Mutating a minibinder against a Bacteroidota dTTP/UTP pyrophosphatase

The target was a dTTP/UTP pyrophosphatase from Bacteroidota, or possibly one domain of it.

Target sequence: MNSTRNLILASNSPRRKELLTNLGLTFEVRVKEVDENYPPELARAEVAEYLAAHKASFYQEGLNPEDVIITADTIVCLDELVLNKPYDHAQATRMLTMLSGRSHEVYTGVCLLSQEKSLVFHDVTTVHFRDFTREEIDFYINTYKPFDKAGSYGAQDWLGLVGIERIEGSYFNVMGLPVHRLYQELQTF

Starting binder: MPRLSLTADDLTGREWQRRLEEFYREIEESGVELTREERREIEEGILNNEDAVEVYERIMRRR

Co-folded model of the target and the binder:
């Protein structure tokens, strides 16, 4: 880790703050409102990387020489379908019904941006769900209110505990940051 | 093709997956190869409570 850098996390996600803190990093939080539009021809990792880089571009102005902006964007992909945050209970129910009994991919794109360079990367994790009953889906949504989470779930809460049969890749990538890769990249950025 | 809507059928995830696979198979057997964007459009429609057949017909009218 370069000790001369001033790390700035461009996210209000409590999970991302926790992950960076657990890496032993000192950072500040700076969040700008950025649209989440992306070109429709993009797929999977391309969407996550594009959104992370798009967010970062809004911080270009005003960077000090030692600043490093960290942006991230997490999406859930069920085949070609990108699942974002559900807008209501009914959509969350449809998302979890579609994910039930299947595997899906979680992509987190990350952008590191300084005055002199930028780096964009991603990680992918495959999550395998057992079949859920409608009662389990209703219970989870009503109790845990997963409306701030892509795909309508969090791996660290009840649905992850009782529903994930297998994970292939980084668990922390599902939480919102591929910290093994982020730590590596920060060493040489 | 039979209609395919999550709310009309009250499906489990396993039954949903089976029906979606059947829907795409019937389209392929009819000689149509859907693009990645077209498959995404169908599944986005389903997520937003549309009938997959109605979305498919809309896509075909546009071609």
């Amino acid at each position: 880790m370069n000790s001369t850098r001033n790390l700035i996390l461009a996210s209000n996600s409590p999970r991302r703050k926790e992950l960076l803190t657990n890496l032993g990093l000192t950072f500040e939080v700076r969040v700008k409102e950025v649209d989440e539009n992306y070109p429709p021809e993009l797929a999977r990792a391309e969407v996550a990387e594009y959104l992370a880089a798009h967010k970062a571009s809004f911080y270009q102005e005003g960077l000090n020489p030692e600043d490093v902006i960290i942006t991230a964007d997490t999406i859930v992909c069920l085949d070609e379908l990108v699942l974002n945050k559900p807008y209501d209970h009914a959509q969350a129910t449809r998302m979890l019904t579609m994910l039930s009994g299947r595997s899906h991919e979680v992509y987190t794109g990350v952008c590191l941006l300084s005055q002199e360079k930028s780096l964009v990367f991603h990680d992918v994790t495959t999550v395998h769900f057992r079949d859920f009953t409608r009662e389990e889906i209703d219970f989870y949504i009503n109790t845990y209110k997963p409306f701030d989470k892509a795909g309508s779930y969090g791996a660290q809460d009840w649905l992850g505990l009782v529903g994930i049969e297998r994970i292939e890749g980084s668990y922390f990538n599902v939480m919102g940051l591929p910290v093994h890769r982020l730590y590596q990249e920060l060493q040489t950025f | 093709m039979p209609r395919l809507s999550l709310t009309a059928d009250d499906l489990t995830g396993r039954e949903w997956q089976r029906r979606l696979e059947e829907f795409y198979r019937e389209i392929e057997e009819s000689g149509v190869e859907l693009t990645r964007e077209e498959r995404r459009e169908i599944e986005e429609g389903i997520l937003n409570n549309e009938d997959a057949v109605e979305v498919y017909e809309r896509i075909m009218r546009r071609r």

Every structure and binding effect described here was predicted by computer rather than measured.

1. The first variant carried T7S, in a binder loop where Thr7 only grazed the target's Arg94. It ranked about level with the starting design, which remained the baseline. Ser7 made no persistent contact with the target, so the threonine's extra methyl group had probably contributed little.

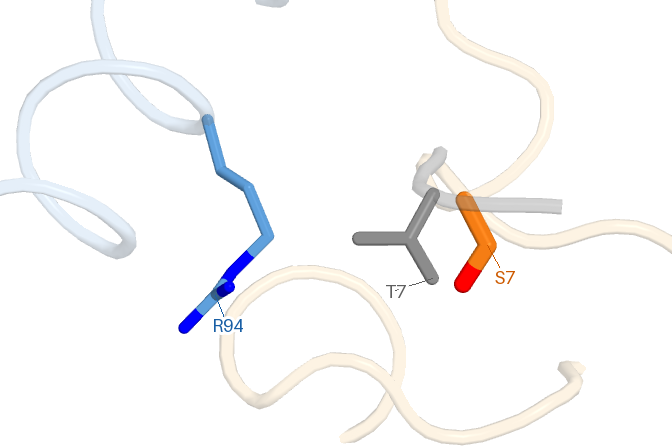
T7S and target Arg94, with the old side chain in gray, the new one in orange and the target residue in blue. Throughout, dashed lines are the polar contacts of just the one model drawn; the text counts only contacts that most of the models share.

2. R36T+R39N replaced two arginines in the binder's second helix. Arg36 had hydrogen-bonded to the backbone of target Glu41 and rested against Ala43 and Glu80, while Arg39 had no consistent partner. The variant ranked far worse. It could not be placed reliably on the target, so there were no new contacts to interpret, and neither mutation could be blamed individually.

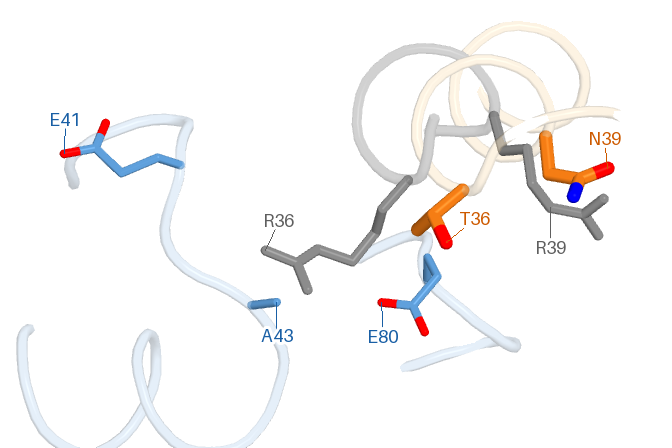
R36T+R39N, shown with target Glu41, Ala43 and Glu80.

3. R39Y changed only Arg39, the helix residue without a lasting target contact. This was predicted to diminish binding. Tyr39 did not engage the target either, but elsewhere binder Leu6 and Trp16 picked up target Thr97, and Trp16 left Met98. These shifts did not clearly explain the loss; an indirect effect on the binder's shape or charge was possible.

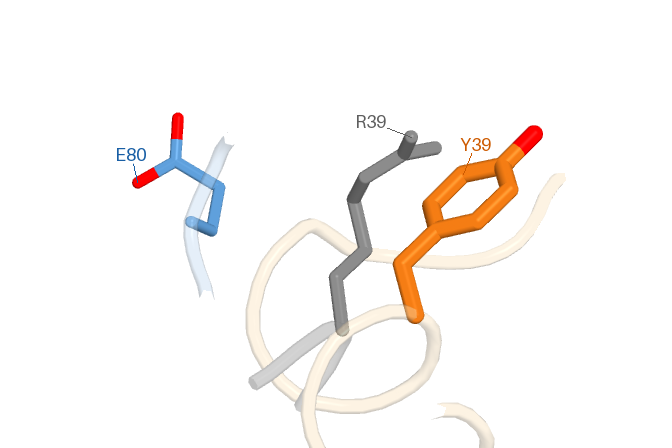
R39Y, with Glu80 of the target.

4. R40G+E44D altered the same helix. Arg40 had hydrogen-bonded to the target backbone at Pro40 and Leu42 and leaned on Glu80, and binder Glu44 had lain against target Leu81. The pair ranked worse than the baseline. Asp44 still met Leu81, whereas Gly40 merely brushed it. Glycine removes the side chain and tends to destabilize helices, a plausible cause, although shortening residue 44 may also have mattered.

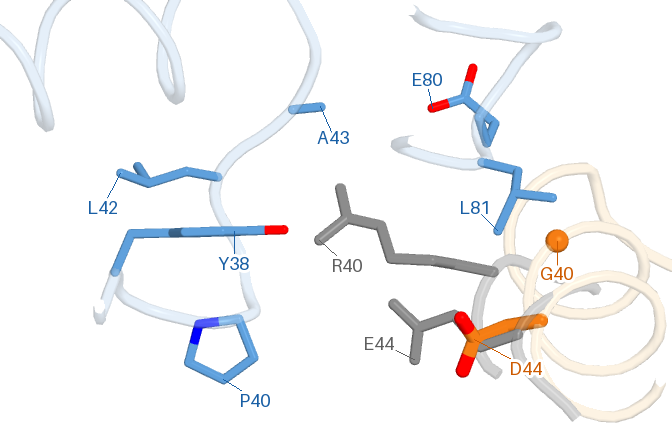
R40G+E44D among target Tyr38, Pro40, Leu42, Ala43, Glu80 and Leu81.

5. W16Y exchanged one aromatic residue for another in the first helix, where Trp16 had sat against target Met98. The variant was predicted to bind more tightly and became the baseline. Tyr16 contacted both Thr97 and Met98. Binder Ala8 and Asp9 engaged target Arg94, through packing and a salt bridge respectively, and binder Gln17 hydrogen-bonded to the Met98 backbone, while binder Leu6 let go of Arg94 and Met98. The smaller ring may have allowed the neighboring loop to settle differently on this target helix.

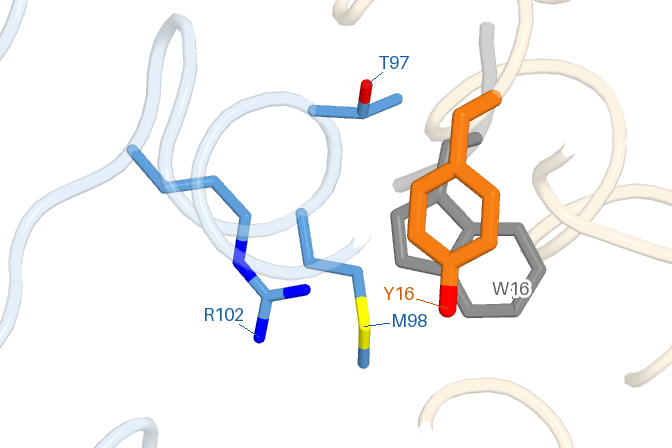
W16Y beside target Thr97, Met98 and Arg102.

6. E44Q neutralized Glu44, whose contact was with target Leu81, with little change in size. The mutation was predicted to be damaging. Gln44 stayed on Leu81, but binder Arg40 lost that residue, Gln17 lost its bond to the target's Met98 backbone, and binder Arg36 moved away from target Arg44. Leucine has no charge to pair with, so the glutamate may have acted within the binder, perhaps by orienting Arg40 one helical turn away.

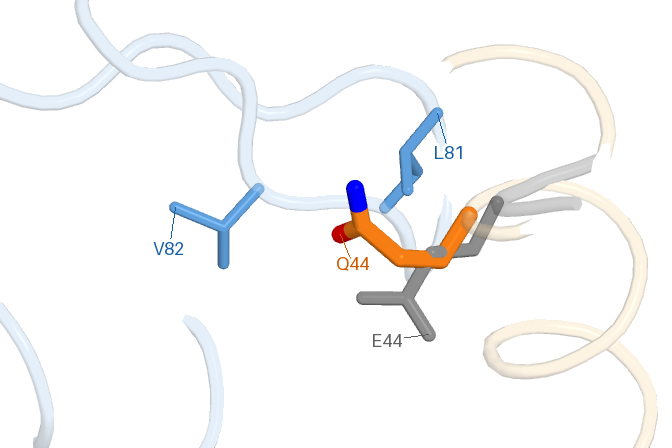
E44Q, with target Leu81 and Val82.

7. R14G+L47I changed both helices. Arg14 had packed against target Asp131 and formed a salt bridge with it. Leu47 had nestled among target Gln91, Met95 and Met98, with a backbone hydrogen bond to Arg94. Weaker binding was predicted. Ile47 retained those contacts and added target Leu81 and Leu83, and binder Glu43 reached Met98, but Gly14 hardly met Asp131. The lost salt bridge or glycine's flexibility may have outweighed the added packing, though beta-branched isoleucine also suits a helix less well than leucine.

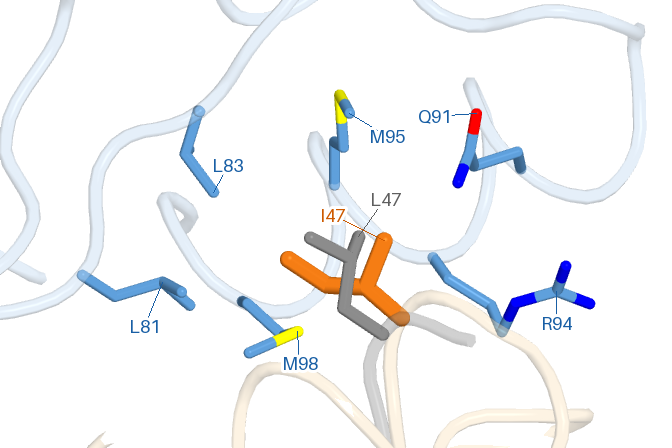
L47I, with target Leu81, Leu83, Gln91, Arg94, Met95 and Met98.

8. A8L+I46L involved loop residue Ala8, which had rested on target Arg94, and second-helix residue Ile46, which had only skimmed it. The combination ranked better, and both mutations joined W16Y in the baseline. Leu8 spread across target Arg94, Thr97 and Met98, while Leu46 remained peripheral. Binder Glu43 gained packing with Met98 and binder Leu47 with Arg94, although Gln17 gave up hydrogen bonds to the target's Met98 backbone and Arg102. Either broader hydrophobic coverage or a more helix-friendly residue 46 could have helped; this variant did not separate them.

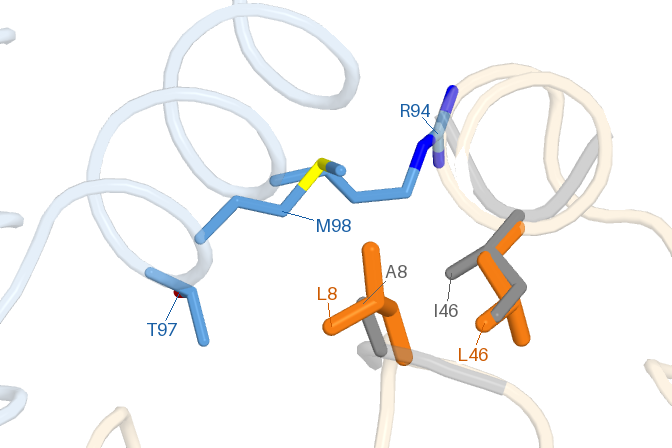
A8L+I46L alongside target Arg94, Thr97 and Met98.

9. Q17R put a longer, positive side chain in the first helix, where Gln17 had lain against target Arg102. It was predicted to boost binding and was carried forward. Arg17 contacted target Gly101 and Arg102, hydrogen-bonded to the Ser100 backbone and formed a salt bridge with Asp131. Arginine's reach probably explained the gain, since its guanidinium group can engage a backbone carbonyl and a carboxylate together.

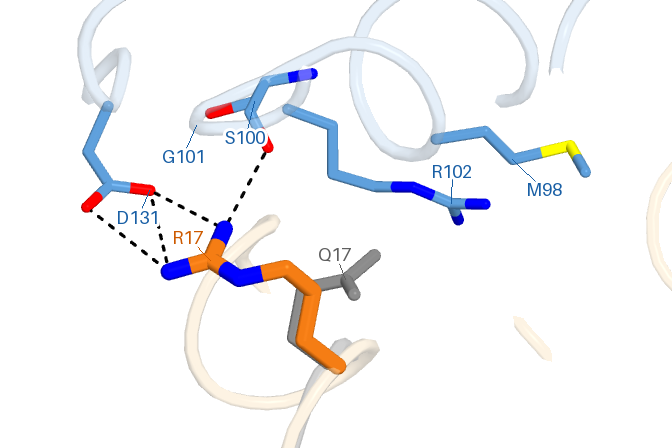
Q17R, with target Met98, Ser100, Gly101, Arg102 and Asp131.

10. T12V+E44Y replaced loop residue Thr12, in glancing contact with target Thr97, and Glu44, which lay on target Leu81. This variant was predicted to bind much more weakly. Val12 had no regular partner, and Tyr44 kept Leu81. Binder Glu43 moved from target Met98 to Leu81, Arg40 traded Leu81 for a hydrogen bond to the target's Pro40 backbone, and binder Leu8 lost Thr97. The bulky, uncharged ring may have shifted the second helix, but a cost from T12V could not be excluded.

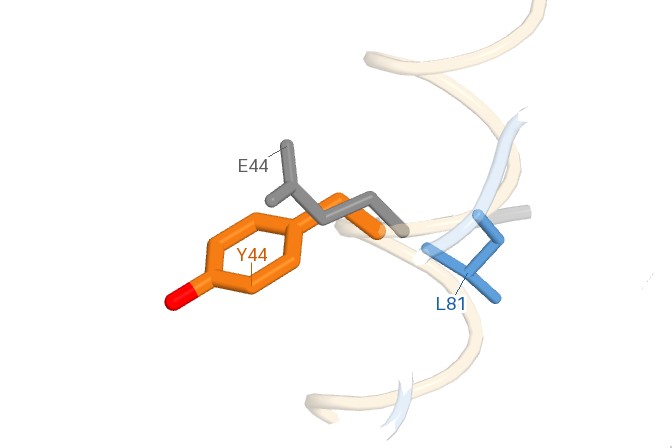
E44Y and Leu81 of the target.

11. In L11F+R14S, the original Leu11 had lightly touched target Thr97 and Arg134 from the loop, and Arg14 had paired with target Asp131. The result ranked far worse than the baseline. Phe11 only grazed Arg134, and Ser14 made marginal contact with target Ser100 and Asp131. Loss of the salt bridge was again a likely contributor, although Arg14 was never mutated alone.

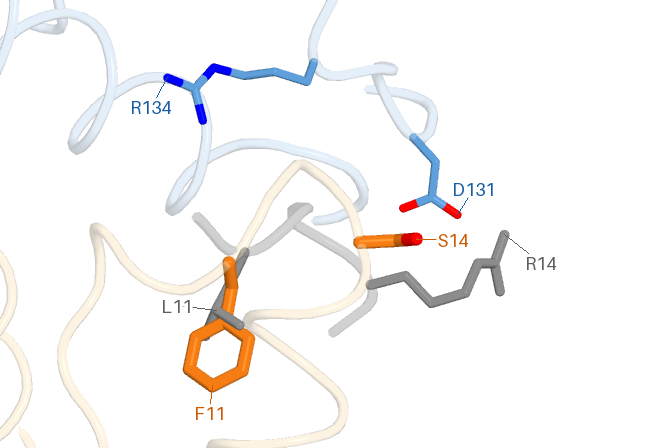
L11F+R14S, shown with target Asp131 and Arg134.

12. L8A restored the original alanine in place of the leucine covering target Arg94, Thr97 and Met98. The reversion was predicted to be tolerated, with about the same ranking, and the baseline kept Leu8. Ala8 had no sustained target contact, and binder Leu47 lost its packing against Arg94. Leu8's contacts therefore seemed dispensable. I46L may have supplied the gain in variant 8, or the later arrival of Arg17 may have made Leu8 redundant.

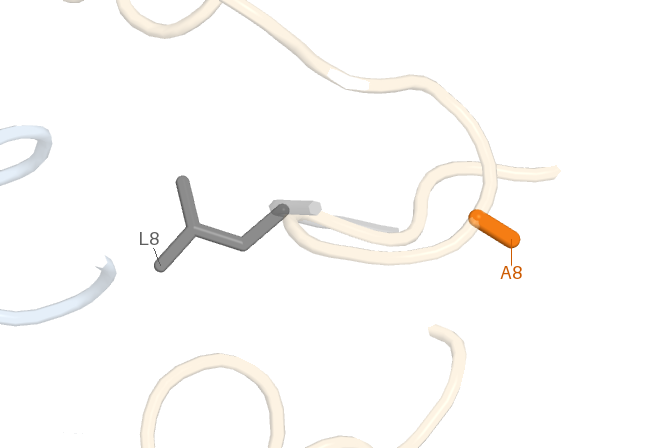
L8A, with the old binder overlaid on the new pose and no target residue near enough to draw.

13. Y16L removed the aromatic ring that lay against target Met98. Binding was predicted to weaken. Leu16 still reached Met98, but binder Glu43 lost both its Met98 contact and its salt bridge to target Arg102. Since tyrosine had also outranked tryptophan, its particular size, flat shape or hydroxyl probably mattered more than hydrophobicity alone.

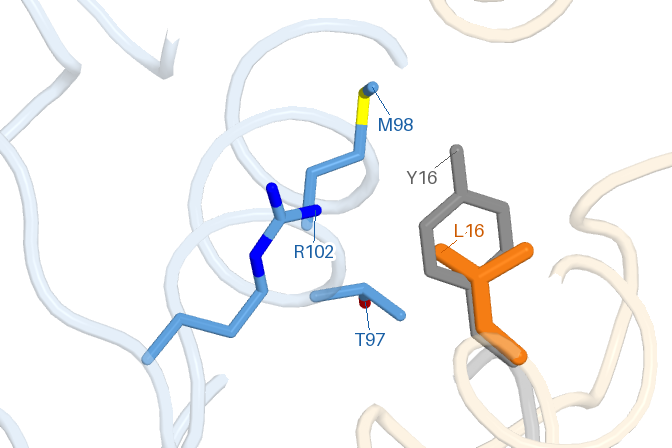
Y16L next to target Thr97, Met98 and Arg102.

14. R17Y substituted a ring for the arginine that engaged target Ser100, Gly101, Arg102 and Asp131. It was predicted to be severely damaging. Tyr17 hydrogen-bonded to the target's Met98 backbone and to Arg102, against which it also packed, but the Asp131 salt bridge disappeared. Binder Glu43 lost Met98 and Arg102, and Leu47 lost its packing with target Arg94. The new hydrogen bonds apparently could not replace the charge pair and surrounding contacts.

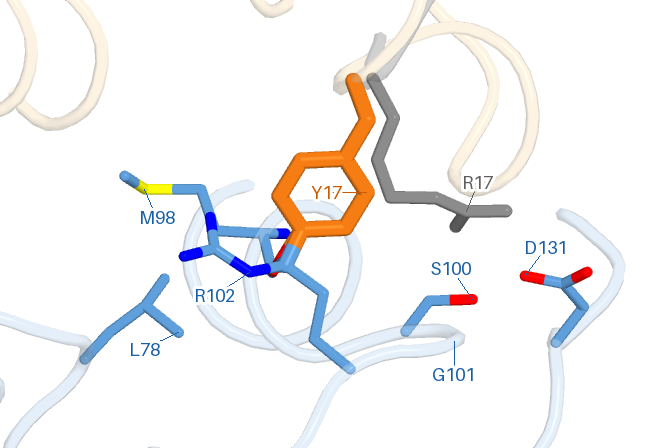
R17Y among target Leu78, Met98, Ser100, Gly101, Arg102 and Asp131.

15. R36N changed Arg36, which by now packed against and formed a salt bridge with target Glu80 while sitting near target Arg44. The ranking was essentially unchanged, and the baseline stayed as it was. Asn36 only brushed Glu80, so lost attraction may have been offset by relief of the repulsion from Arg44. This suggested that the drop in variant 2 came from R39N or from threonine specifically, although the baseline had changed since then.

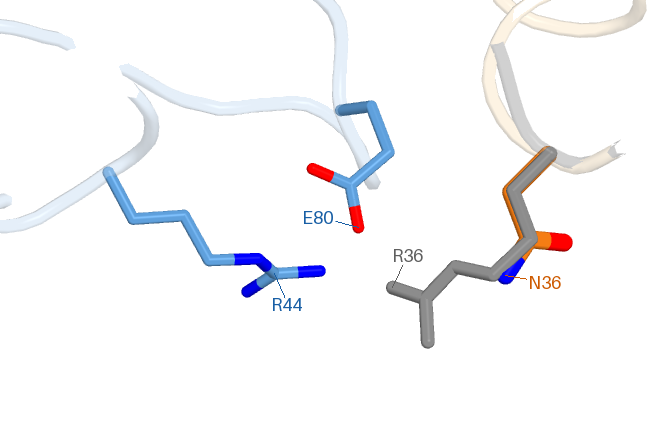
R36N, with target Arg44 and Glu80.

16. R40T+E43D shortened two second-helix side chains. Arg40 had rested on target Glu80 and Leu81, while Glu43 had contacted target Met98 and paired with Arg102, close to the like-charged Asp79. The variant ranked worse. Thr40 kept both contacts, and Asp43 stayed on Met98 and near Asp79, but the Arg102 salt bridge was gone and binder Leu8 lost target Thr97. Aspartate was probably too short to reach its partner, though threonine's poorer helix propensity could have contributed.

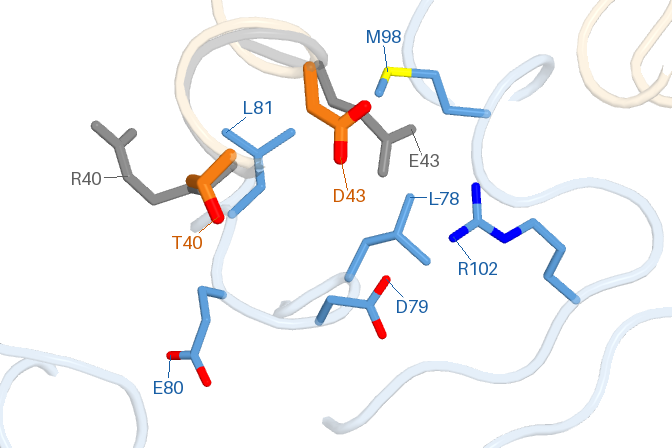
R40T+E43D, with target Leu78, Asp79, Glu80, Leu81, Met98 and Arg102.

The best design overall was variant 9, carrying A8L+W16Y+Q17R+I46L. It ranked far better than the start, and its interface was predicted with confidence.

Final binder: MPRLSLTLDDLTGREYRRRLEEFYREIEESGVELTREERREIEEGLLNNEDAVEVYERIMRRR

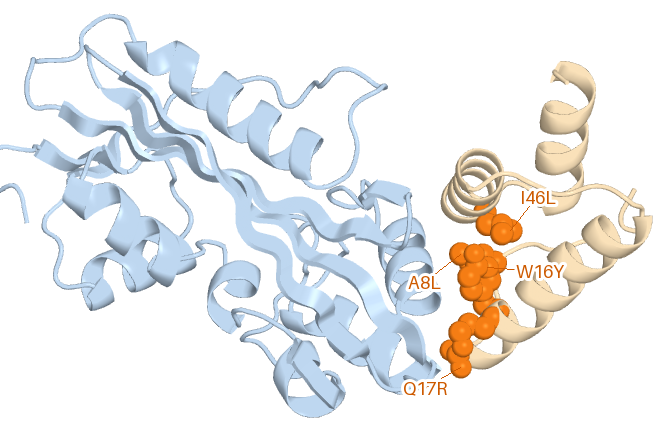
The final complex, with the target in pale blue, the binder in pale orange and side chains that differ from the start as orange spheres.

The predictions favored a binder that covered target Met98 and surrounded it with salt bridges. At binder position 16, tyrosine outranked both tryptophan and leucine. Binder Leu47 supplied aliphatic packing against target Gln91, Arg94, Met95 and Met98, although its contribution was never isolated. Binder Asp9, Asn48 and Asn49 also contacted that target helix but went untested.

Around this patch, long charged side chains were preferred. The clearest case was binder Arg17, reaching target Asp131 and the Ser100 backbone. Binder Glu44, on target Leu81, outranked its neutral counterpart. Double mutations gave less direct support for keeping the binder's Arg14, Glu43 and Arg40, which met the target's Asp131, Arg102 and the Glu80 and Leu81 pair, respectively.

Binder positions 8 and 36 accepted alanine and asparagine despite losing contacts, whereas Arg39 seemed worth keeping despite having none. The predictions argued against aromatic substitutions at 17 and 39 and, less certainly, against a bulky ring at 44, glycine in the helices, or shortening the side chains that reached target Asp131 and Arg102.